A nanobody against a dipteran thioredoxin

A tryptophan, sitting in a loop just ahead of the catalytic cysteine pair, was the landmark of this site on a dipteran thioredoxin. We followed a 116-residue nanobody through mutations on the face turned toward it. Every structure and every verdict on binding came from computation, with nothing measured in the laboratory.

Target sequence: MVYQVKDKADLDGQLTKAAGKLVVLDFFATWCGPCKMISPKLVELSAQYPDSVVILKIDVDDCEDIAMEYNISSMPTFVFLKNGDKIQEFAGANATRLEDVIKANI

Starting nanobody: EVQLQASGGGLVQAGGSLRLSCAASRSLFNMTVAGWYRQAPGKQRELVASISRIGITYYPDSVKGRFAISRDNAENTVYLQMNSLKPEDTAVYYCNTQDKYGRQFWGQGTQVTVSS

In silico complex, binder last:
Amino acid sequence: MVYQVKDKADLDGQLTKAAGKLVVLDFFATWCGPCKMISPKLVELSAQYPDSVVILKIDVDDCEDIAMEYNISSMPTFVFLKNGDKIQEFAGANATRLEDVIKANI
Amino acid sequence: EVQLQASGGGLVQAGGSLRLSCAASRSLFNMTVAGWYRQAPGKQRELVASISRIGITYYPDSVKGRFAISRDNAENTVYLQMNSLKPEDTAVYYCNTQDKYGRQFWGQGTQVTVSS
């Protein structure tokens, strides 16, 4: 599933619900063209692995506290979590890398 | 409602540097994004840098590693540091900001000319 996080409390709830799954945090902004262009790939990957992957979209302008917590400095940034632990992070709209990291950790 | 004043353009030799400034008439705290765009004669206006209220940036590949945007919310100013300038960077540069409703505010352009 792909879900847009409302605030920090919402993120914490979504992480709890996703226990045992790979969580992908997609830090995006509405003014970021590459963020929009990779969005269909996120939907596709979520649908391919519905029991193994949760994708949480985080608008850096609406959720500045979350973006600061994860030390986001550029757009887009993908953070990969499993059982609450960050296992990988990269910046840039690299669809191949996104898919490769997901497949390696499910 | 916000007025933007861009400055710092000029003539510079290839390989040189310029720093553009964009002063806002009121606080940028309520603006989500600020950015710089450029337009060369006969071309469409293109984004060259964006920065969020908390400092998250974006650059297209054409300027990545050469240009750096920064924002000083206390001074209500947005800067564009341009290094390793090329003749292809010659354009009128415009600063811009956007409020939470998507309304955009534009400064007057400042000419940057890079000679070979």
């Amino acid at each position: 599933m792909v879900y847009q996080v409302k605030d920090k409390a919402d993120l914490d709830g979504q992480l709890t619900k996703a226990a045992g799954k790979l969580v992908v945090l997609d830090f995006f902004a509405t003014w970021c063209g590459p963020c929009k262009m990779i969005s269909p790939k996120l939907v596709e990957l979520s649908a391919q692995y519905p029991d193994s992957v949760v994708i949480l979209k985080i608008d850096v302008d609406d959720c500045e506290d979350i973006a600061m917590e994860y030390n986001i400095s550029s757009m887009p940034t993908f953070v990969f979590l499993k059982n609450g632990d960050k296992i990988q992070e990269f910046a840039g709209a690299n669809a191949t890398r996104l898919e490769d990291v997901i497949k390696a950790n499910i | 409602e916000v007025q933007l004043q861009a400055s710092g353009g000029g003539l510079v030799q290839a390989g040189g540097s310029l720093r553009l400034s964009c002063a806002a008439s009121r606080s940028l705290f309520n603006m989500t994004v600020a950015g710089w765009y450029r337009q060369a004669p006969g071309k469409q206006r293109e984004l060259v840098a964006s920065i969020s209220r908390i400092g998250i940036t974006y650059y297209p590949d054409s300027v990545k590693g050469r240009f750096a945007i920064s924002r000083d919310n206390a001074e209500n100013t947005v800067y564009l540091q341009m290094n390793s300038l090329k003749p292809e960077d010659t354009a009128v540069y415009y600063c811009n900001t956007q409020d939470k409703y998507g309304r955009q505010f534009w400064g007057q352009g400042t000419q940057v000319t890079v000679s070979s």

Numbering ran sequentially along each chain, without an antibody scheme. Besides W31, the target offered loop residues C32, V60, D61 and I72 through M75, and helical residues P34, E64, A67 and M68. Each mutant was built from the working design, the best so far, and replaced it only by outperforming it.

1. We began with S to R at position 50 and I to F at position 56, both in the nanobody's CDR2. S50 had rested against target W31, and I56 against target V60 and I72 through M75. The predicted effect was strongly negative. No reliable complex emerged, perhaps because one or both larger side chains lacked room.

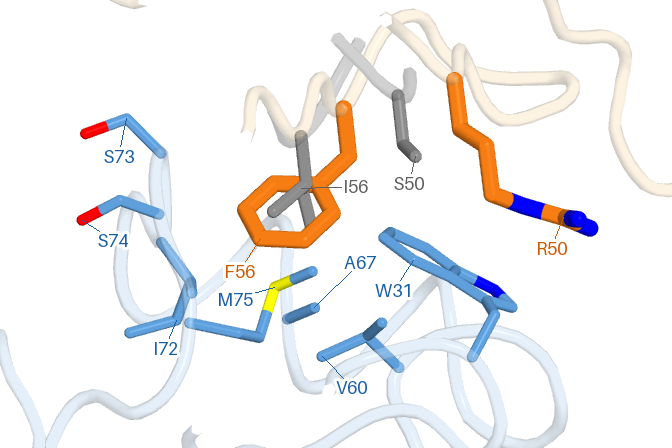
S to R at 50 and I to F at 56 with target W31, V60 and I72 through M75; close-ups show old side chains in gray, new ones in orange and target residues in blue. Dashes in these pictures mark polar contacts in a single prediction; a bond that most other predictions lack is treated as absent in the text.

2. Next came R to F at position 53, the CDR2 arginine that formed a salt bridge with target E64. This mutant underperformed badly in silico, and its placement became uncertain. Phenylalanine cannot pair with a carboxylate, so the lost charge was a likely cause.

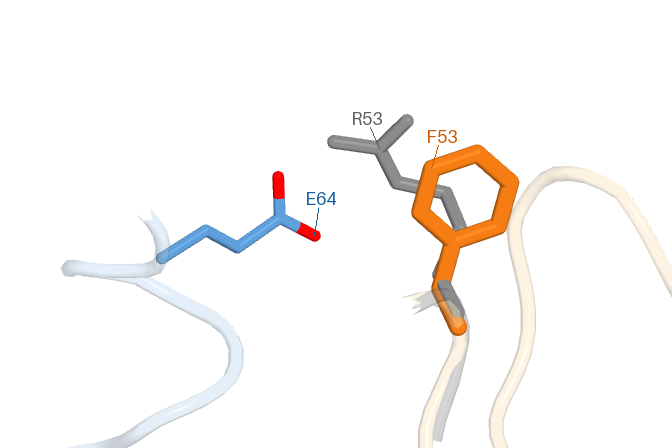
R to F at 53, with target E64.

3. This mutant combined S to I at position 50, S to T at position 52 and R to N at position 53. Both serines had touched target W31, while the arginine paired with E64. The modelled interface deteriorated sharply, leaving no trustworthy arrangement. Branched side chains beside the tryptophan or the missing positive charge could have been responsible.

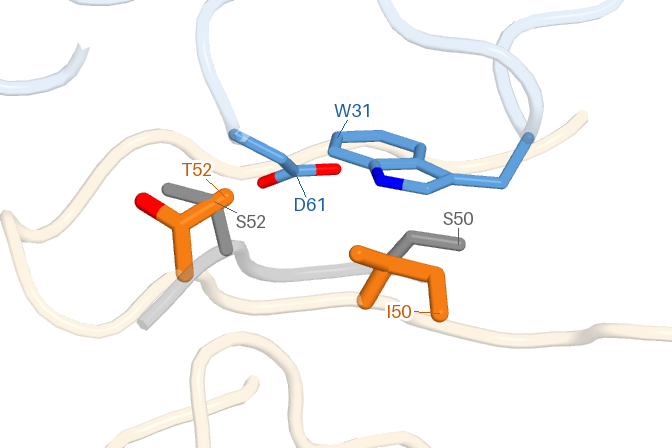
S to I at 50 and S to T at 52, with target W31 and D61.

4. We then saw S to F at position 52 alone, replacing a serine that lay against target W31. The predicted effect was severely negative. The nanobody found no dependable position, suggesting too little space there for an aromatic ring.

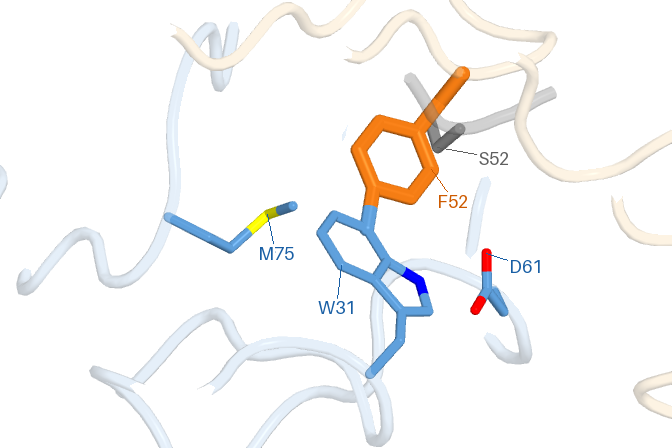
S to F at 52, with target W31, D61 and M75.

5. In CDR2, I to M at position 54 replaced a residue leaning on target E64. The mutant underperformed by a wide margin in silico and could not be placed with confidence. Both side chains are hydrophobic, and the contacts did not explain so large a loss.

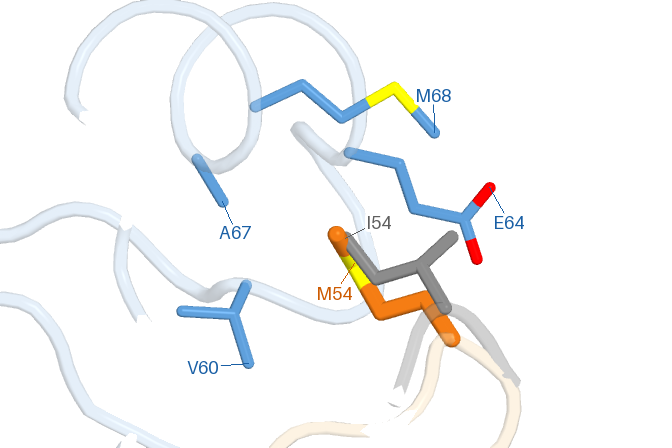
I to M at 54, with target V60, E64, A67 and M68.

6. Around CDR1 came N to R at position 30, V to P at position 33 and A to V at position 34. Only V33 had made steady contact, with target W31. The modelled interface deteriorated greatly, and no convincing complex remained. Proline may have distorted the backbone, though the other mutations could have contributed.

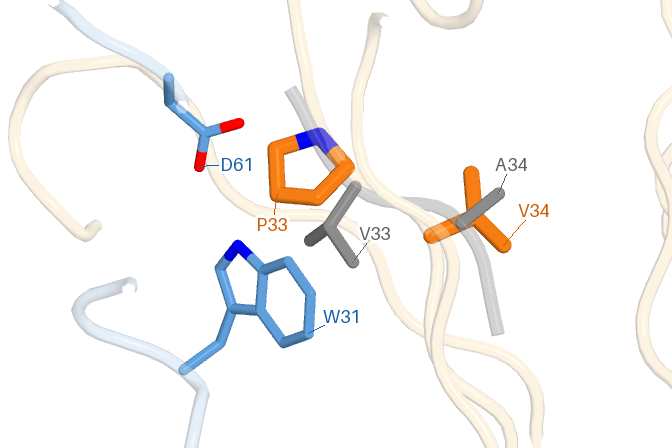
V to P at 33 and A to V at 34, with target W31 and D61.

7. Here the mutations were T to R at position 32 in CDR1, I to V at position 56 and Y to F at position 101 in CDR3. T32 had grazed target D61, I56 had lain against V60 and I72 through M75, and Y101 had no lasting contact. The predicted effect was negative. Nanobody R32 met target D61 and formed a salt bridge with D62, and F101 stayed uninvolved, but V56 lost target V60 and S73. The shorter side chain may have cost more than the new charge pair supplied.

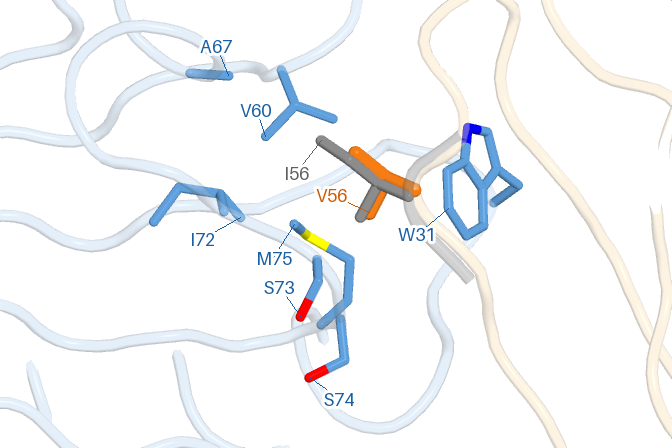
I to V at 56, with target V60 and I72 through M75.

8. R to F at position 53 returned, alongside G to Q at position 55. The arginine had paired with target E64, and the glycine had only brushed S73. In silico, the mutant underperformed heavily. It had no settled placement, as with F53 alone, so the glutamine brought no evident rescue.

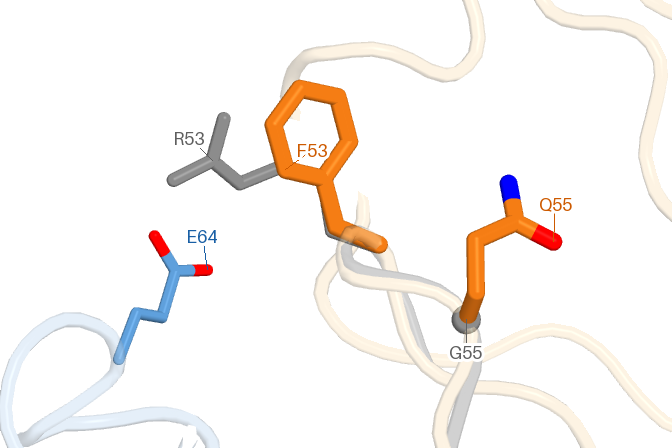
R to F at 53 and G to Q at 55, with target E64.

9. In CDR2, S to N at position 52 accompanied Y to F at position 58. The serine had touched target W31 and the tyrosine target P34. The modelled interface improved, making this the working design. N52 kept W31 and hydrogen-bonded to target D61, F58 reached target W31 and C32 as well as P34, and nanobody T32 settled against D61. Dropping the hydroxyl may have suited this nonpolar patch, but neither mutation was isolated.

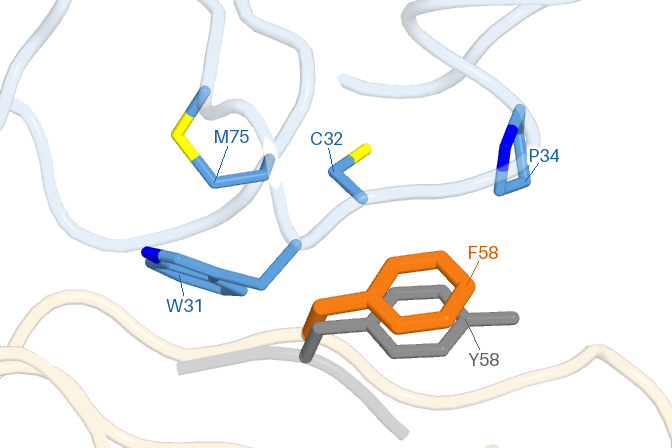
Y to F at 58, with target W31, C32, P34 and M75.

10. On that background came S to I at position 50 and N to V at position 52. Both old residues had contacted target W31, and N52 also bonded to D61. The predicted effect was strongly negative, with no credible complex. As in mutant 3, both positions had become branched next to the backbone, which may have crowded the tryptophan.

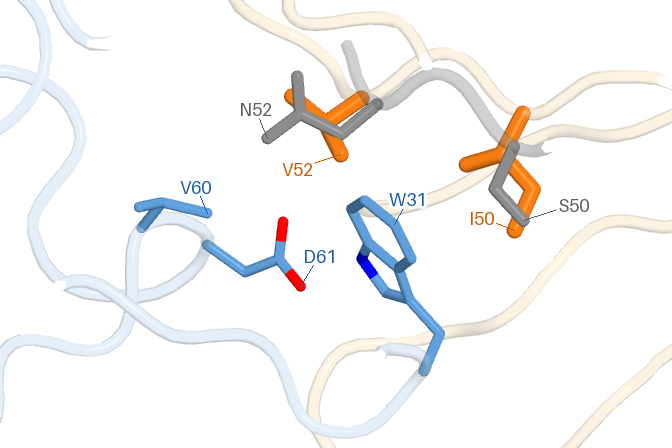
S to I at 50 and N to V at 52, with target W31, V60 and D61.

11. This mutant carried A to S at position 34, S to D at position 50 and F to V at position 58. The alanine had no steady partner, the serine touched target W31, and the phenylalanine met target W31, C32 and P34. It outperformed the working design in silico, and all three mutations were kept. Nanobody S34 stayed out of contact, D50 still touched W31, and V58 added target M75 to the ring's partners. Compact valine may have nestled in better, although the credit could not be divided.

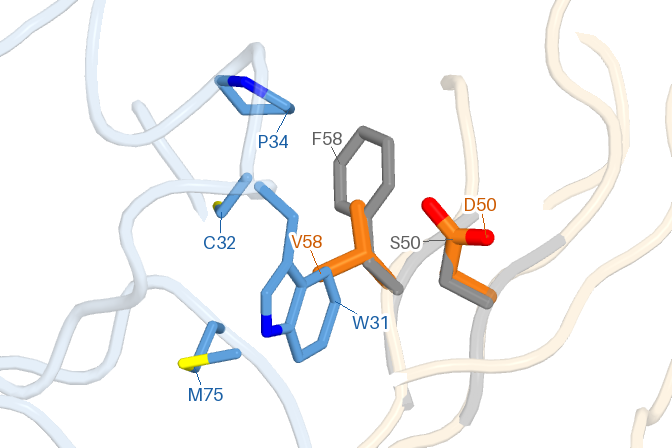
S to D at 50 and F to V at 58, with target W31, C32, P34 and M75.

12. N to S at position 52 restored the original residue, replacing an asparagine that touched target W31 and hydrogen-bonded to D61. The predicted effect was positive, and the serine was carried forward. It kept W31 but gave up the hydrogen bond. In this background, a small side chain apparently mattered more than that bond.

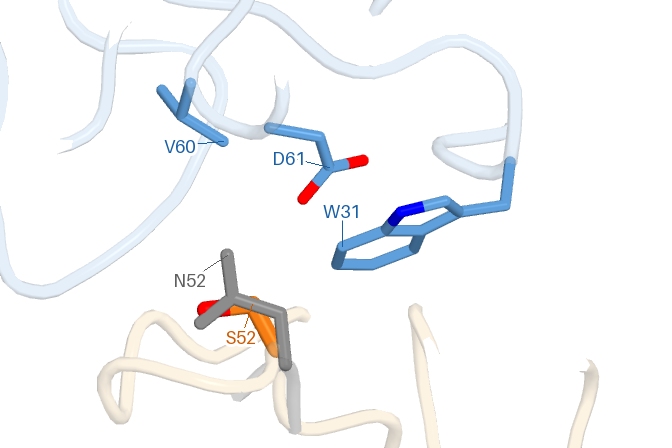
N to S at 52, with target W31, V60 and D61.

13. Next were D to S at position 50, T to S at position 57 and V to A at position 58. D50 had touched target W31, T57 had hydrogen-bonded to the backbone of S73 and M75, and V58 had met target W31, C32, P34 and M75. The modelled interface deteriorated. Both serines preserved their predecessors' contacts, whereas A58 retained only target C32. That lost nonpolar contact was the likeliest cause.

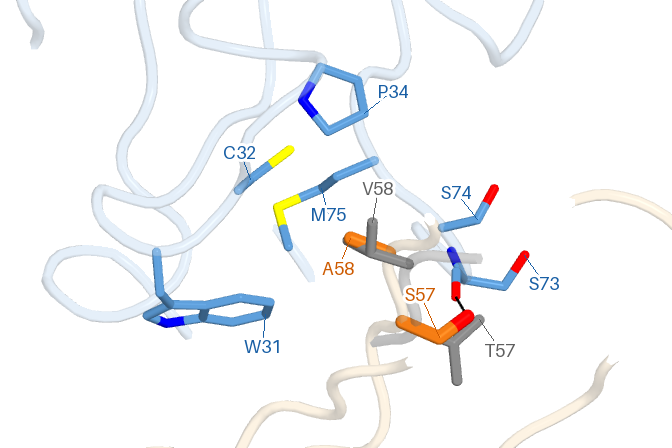
T to S at 57 and V to A at 58, with target W31, C32, P34, S73 and M75.

14. We then had S to V at position 52 and I to L at both positions 54 and 56. The old residues had met, respectively, target W31, E64, and the surface formed by V60 and I72 through M75. This mutant underperformed drastically in silico and lacked a reliable placement. Valine at 52 and a replacement at 54 had each featured in earlier large losses, so either was suspect.

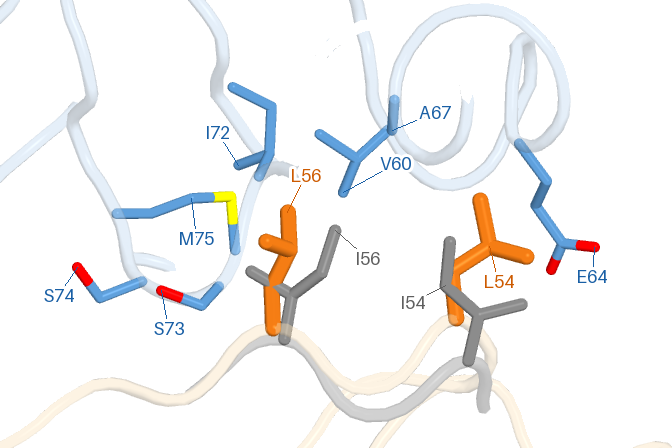
I to L at 54 and 56, overlaid on the working design's pose, with target V60, E64 and I72 through M75.

15. V to Y at position 33 came with I to L at position 56. The valine had touched target W31, and the isoleucine V60 and I72 through M75. The predicted effect was negative. Y33 still met W31, but nanobody T32 shifted from target D61 to W31, and L56 lost target S74. The ring may have nudged CDR1, or leucine may have fitted less closely.

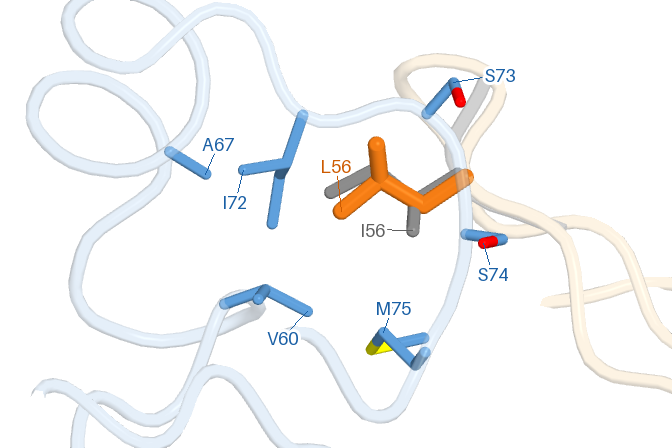
I to L at 56, with target V60 and I72 through M75.

16. This mutant joined M to Y at position 31 in CDR1, I to V at position 56 and V to Y at position 58. The methionine had no steady contact, I56 had covered target V60 and I72 through M75, and V58 had met target W31, C32, P34 and M75. The modelled interface deteriorated severely, and the complex became uncertain. Tyrosine at 58 and valine at 56 had both been accommodated earlier, so the combination, the changed background or nanobody Y31 may have been responsible.

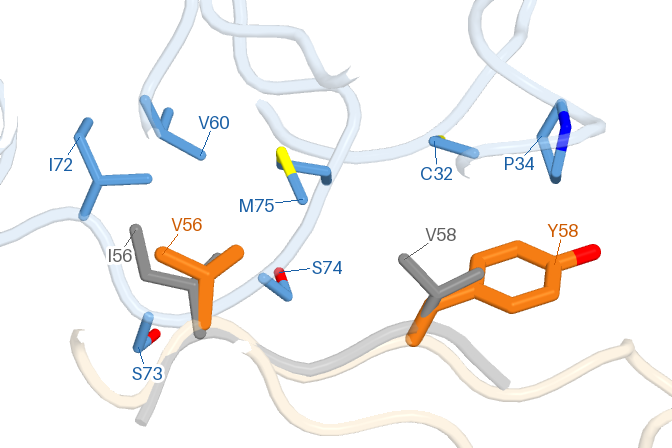
I to V at 56 and V to Y at 58, overlaid on the working design's pose, with target C32, P34, V60 and I72 through M75.

The best design was mutant 12, which far outperformed the start in silico and had a confidently predicted interface. Its net mutations were A to S at position 34, S to D at position 50 and Y to V at position 58.

Final nanobody: EVQLQASGGGLVQAGGSLRLSCAASRSLFNMTVSGWYRQAPGKQRELVADISRIGITVYPDSVKGRFAISRDNAENTVYLQMNSLKPEDTAVYYCNTQDKYGRQFWGQGTQVTVSS

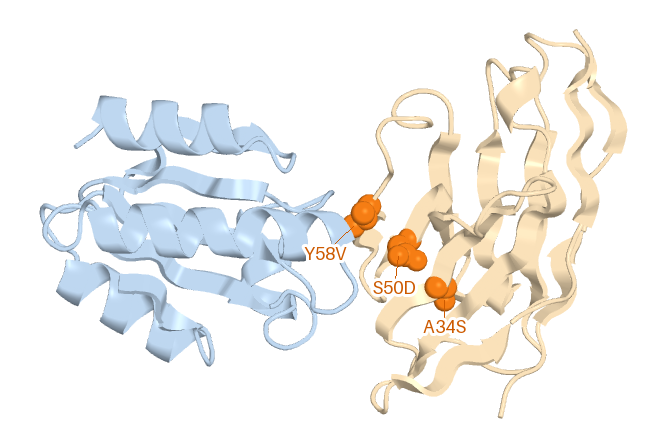
The whole final complex, with the target in pale blue, the nanobody in pale orange and side chains that differ from the start as orange spheres.

So what did this target want? The predictions favored an interface carried mainly by CDR2, with compact side chains around target W31: valine at nanobody position 33, a small polar residue at 50 (aspartate in the best design) and serine at 52. At 58 they favored valine, large enough to reach target W31, C32, P34 and M75. They favored arginine at 53 and isoleucine at 54 against target E64, and isoleucine at 56 across target V60 and I72 through M75. Beside these, nanobody T57 bonded backbone to backbone with target S73 and M75, and T32 rested against target D61.

The predictions argued against bulky or branched hydrophobic residues at 50 and 52, losing the charge at 53, replacing either isoleucine and shrinking 58 to alanine, though several of these were seen only in combination. An extra hydrogen bond or salt bridge did not guarantee a better modelled interface.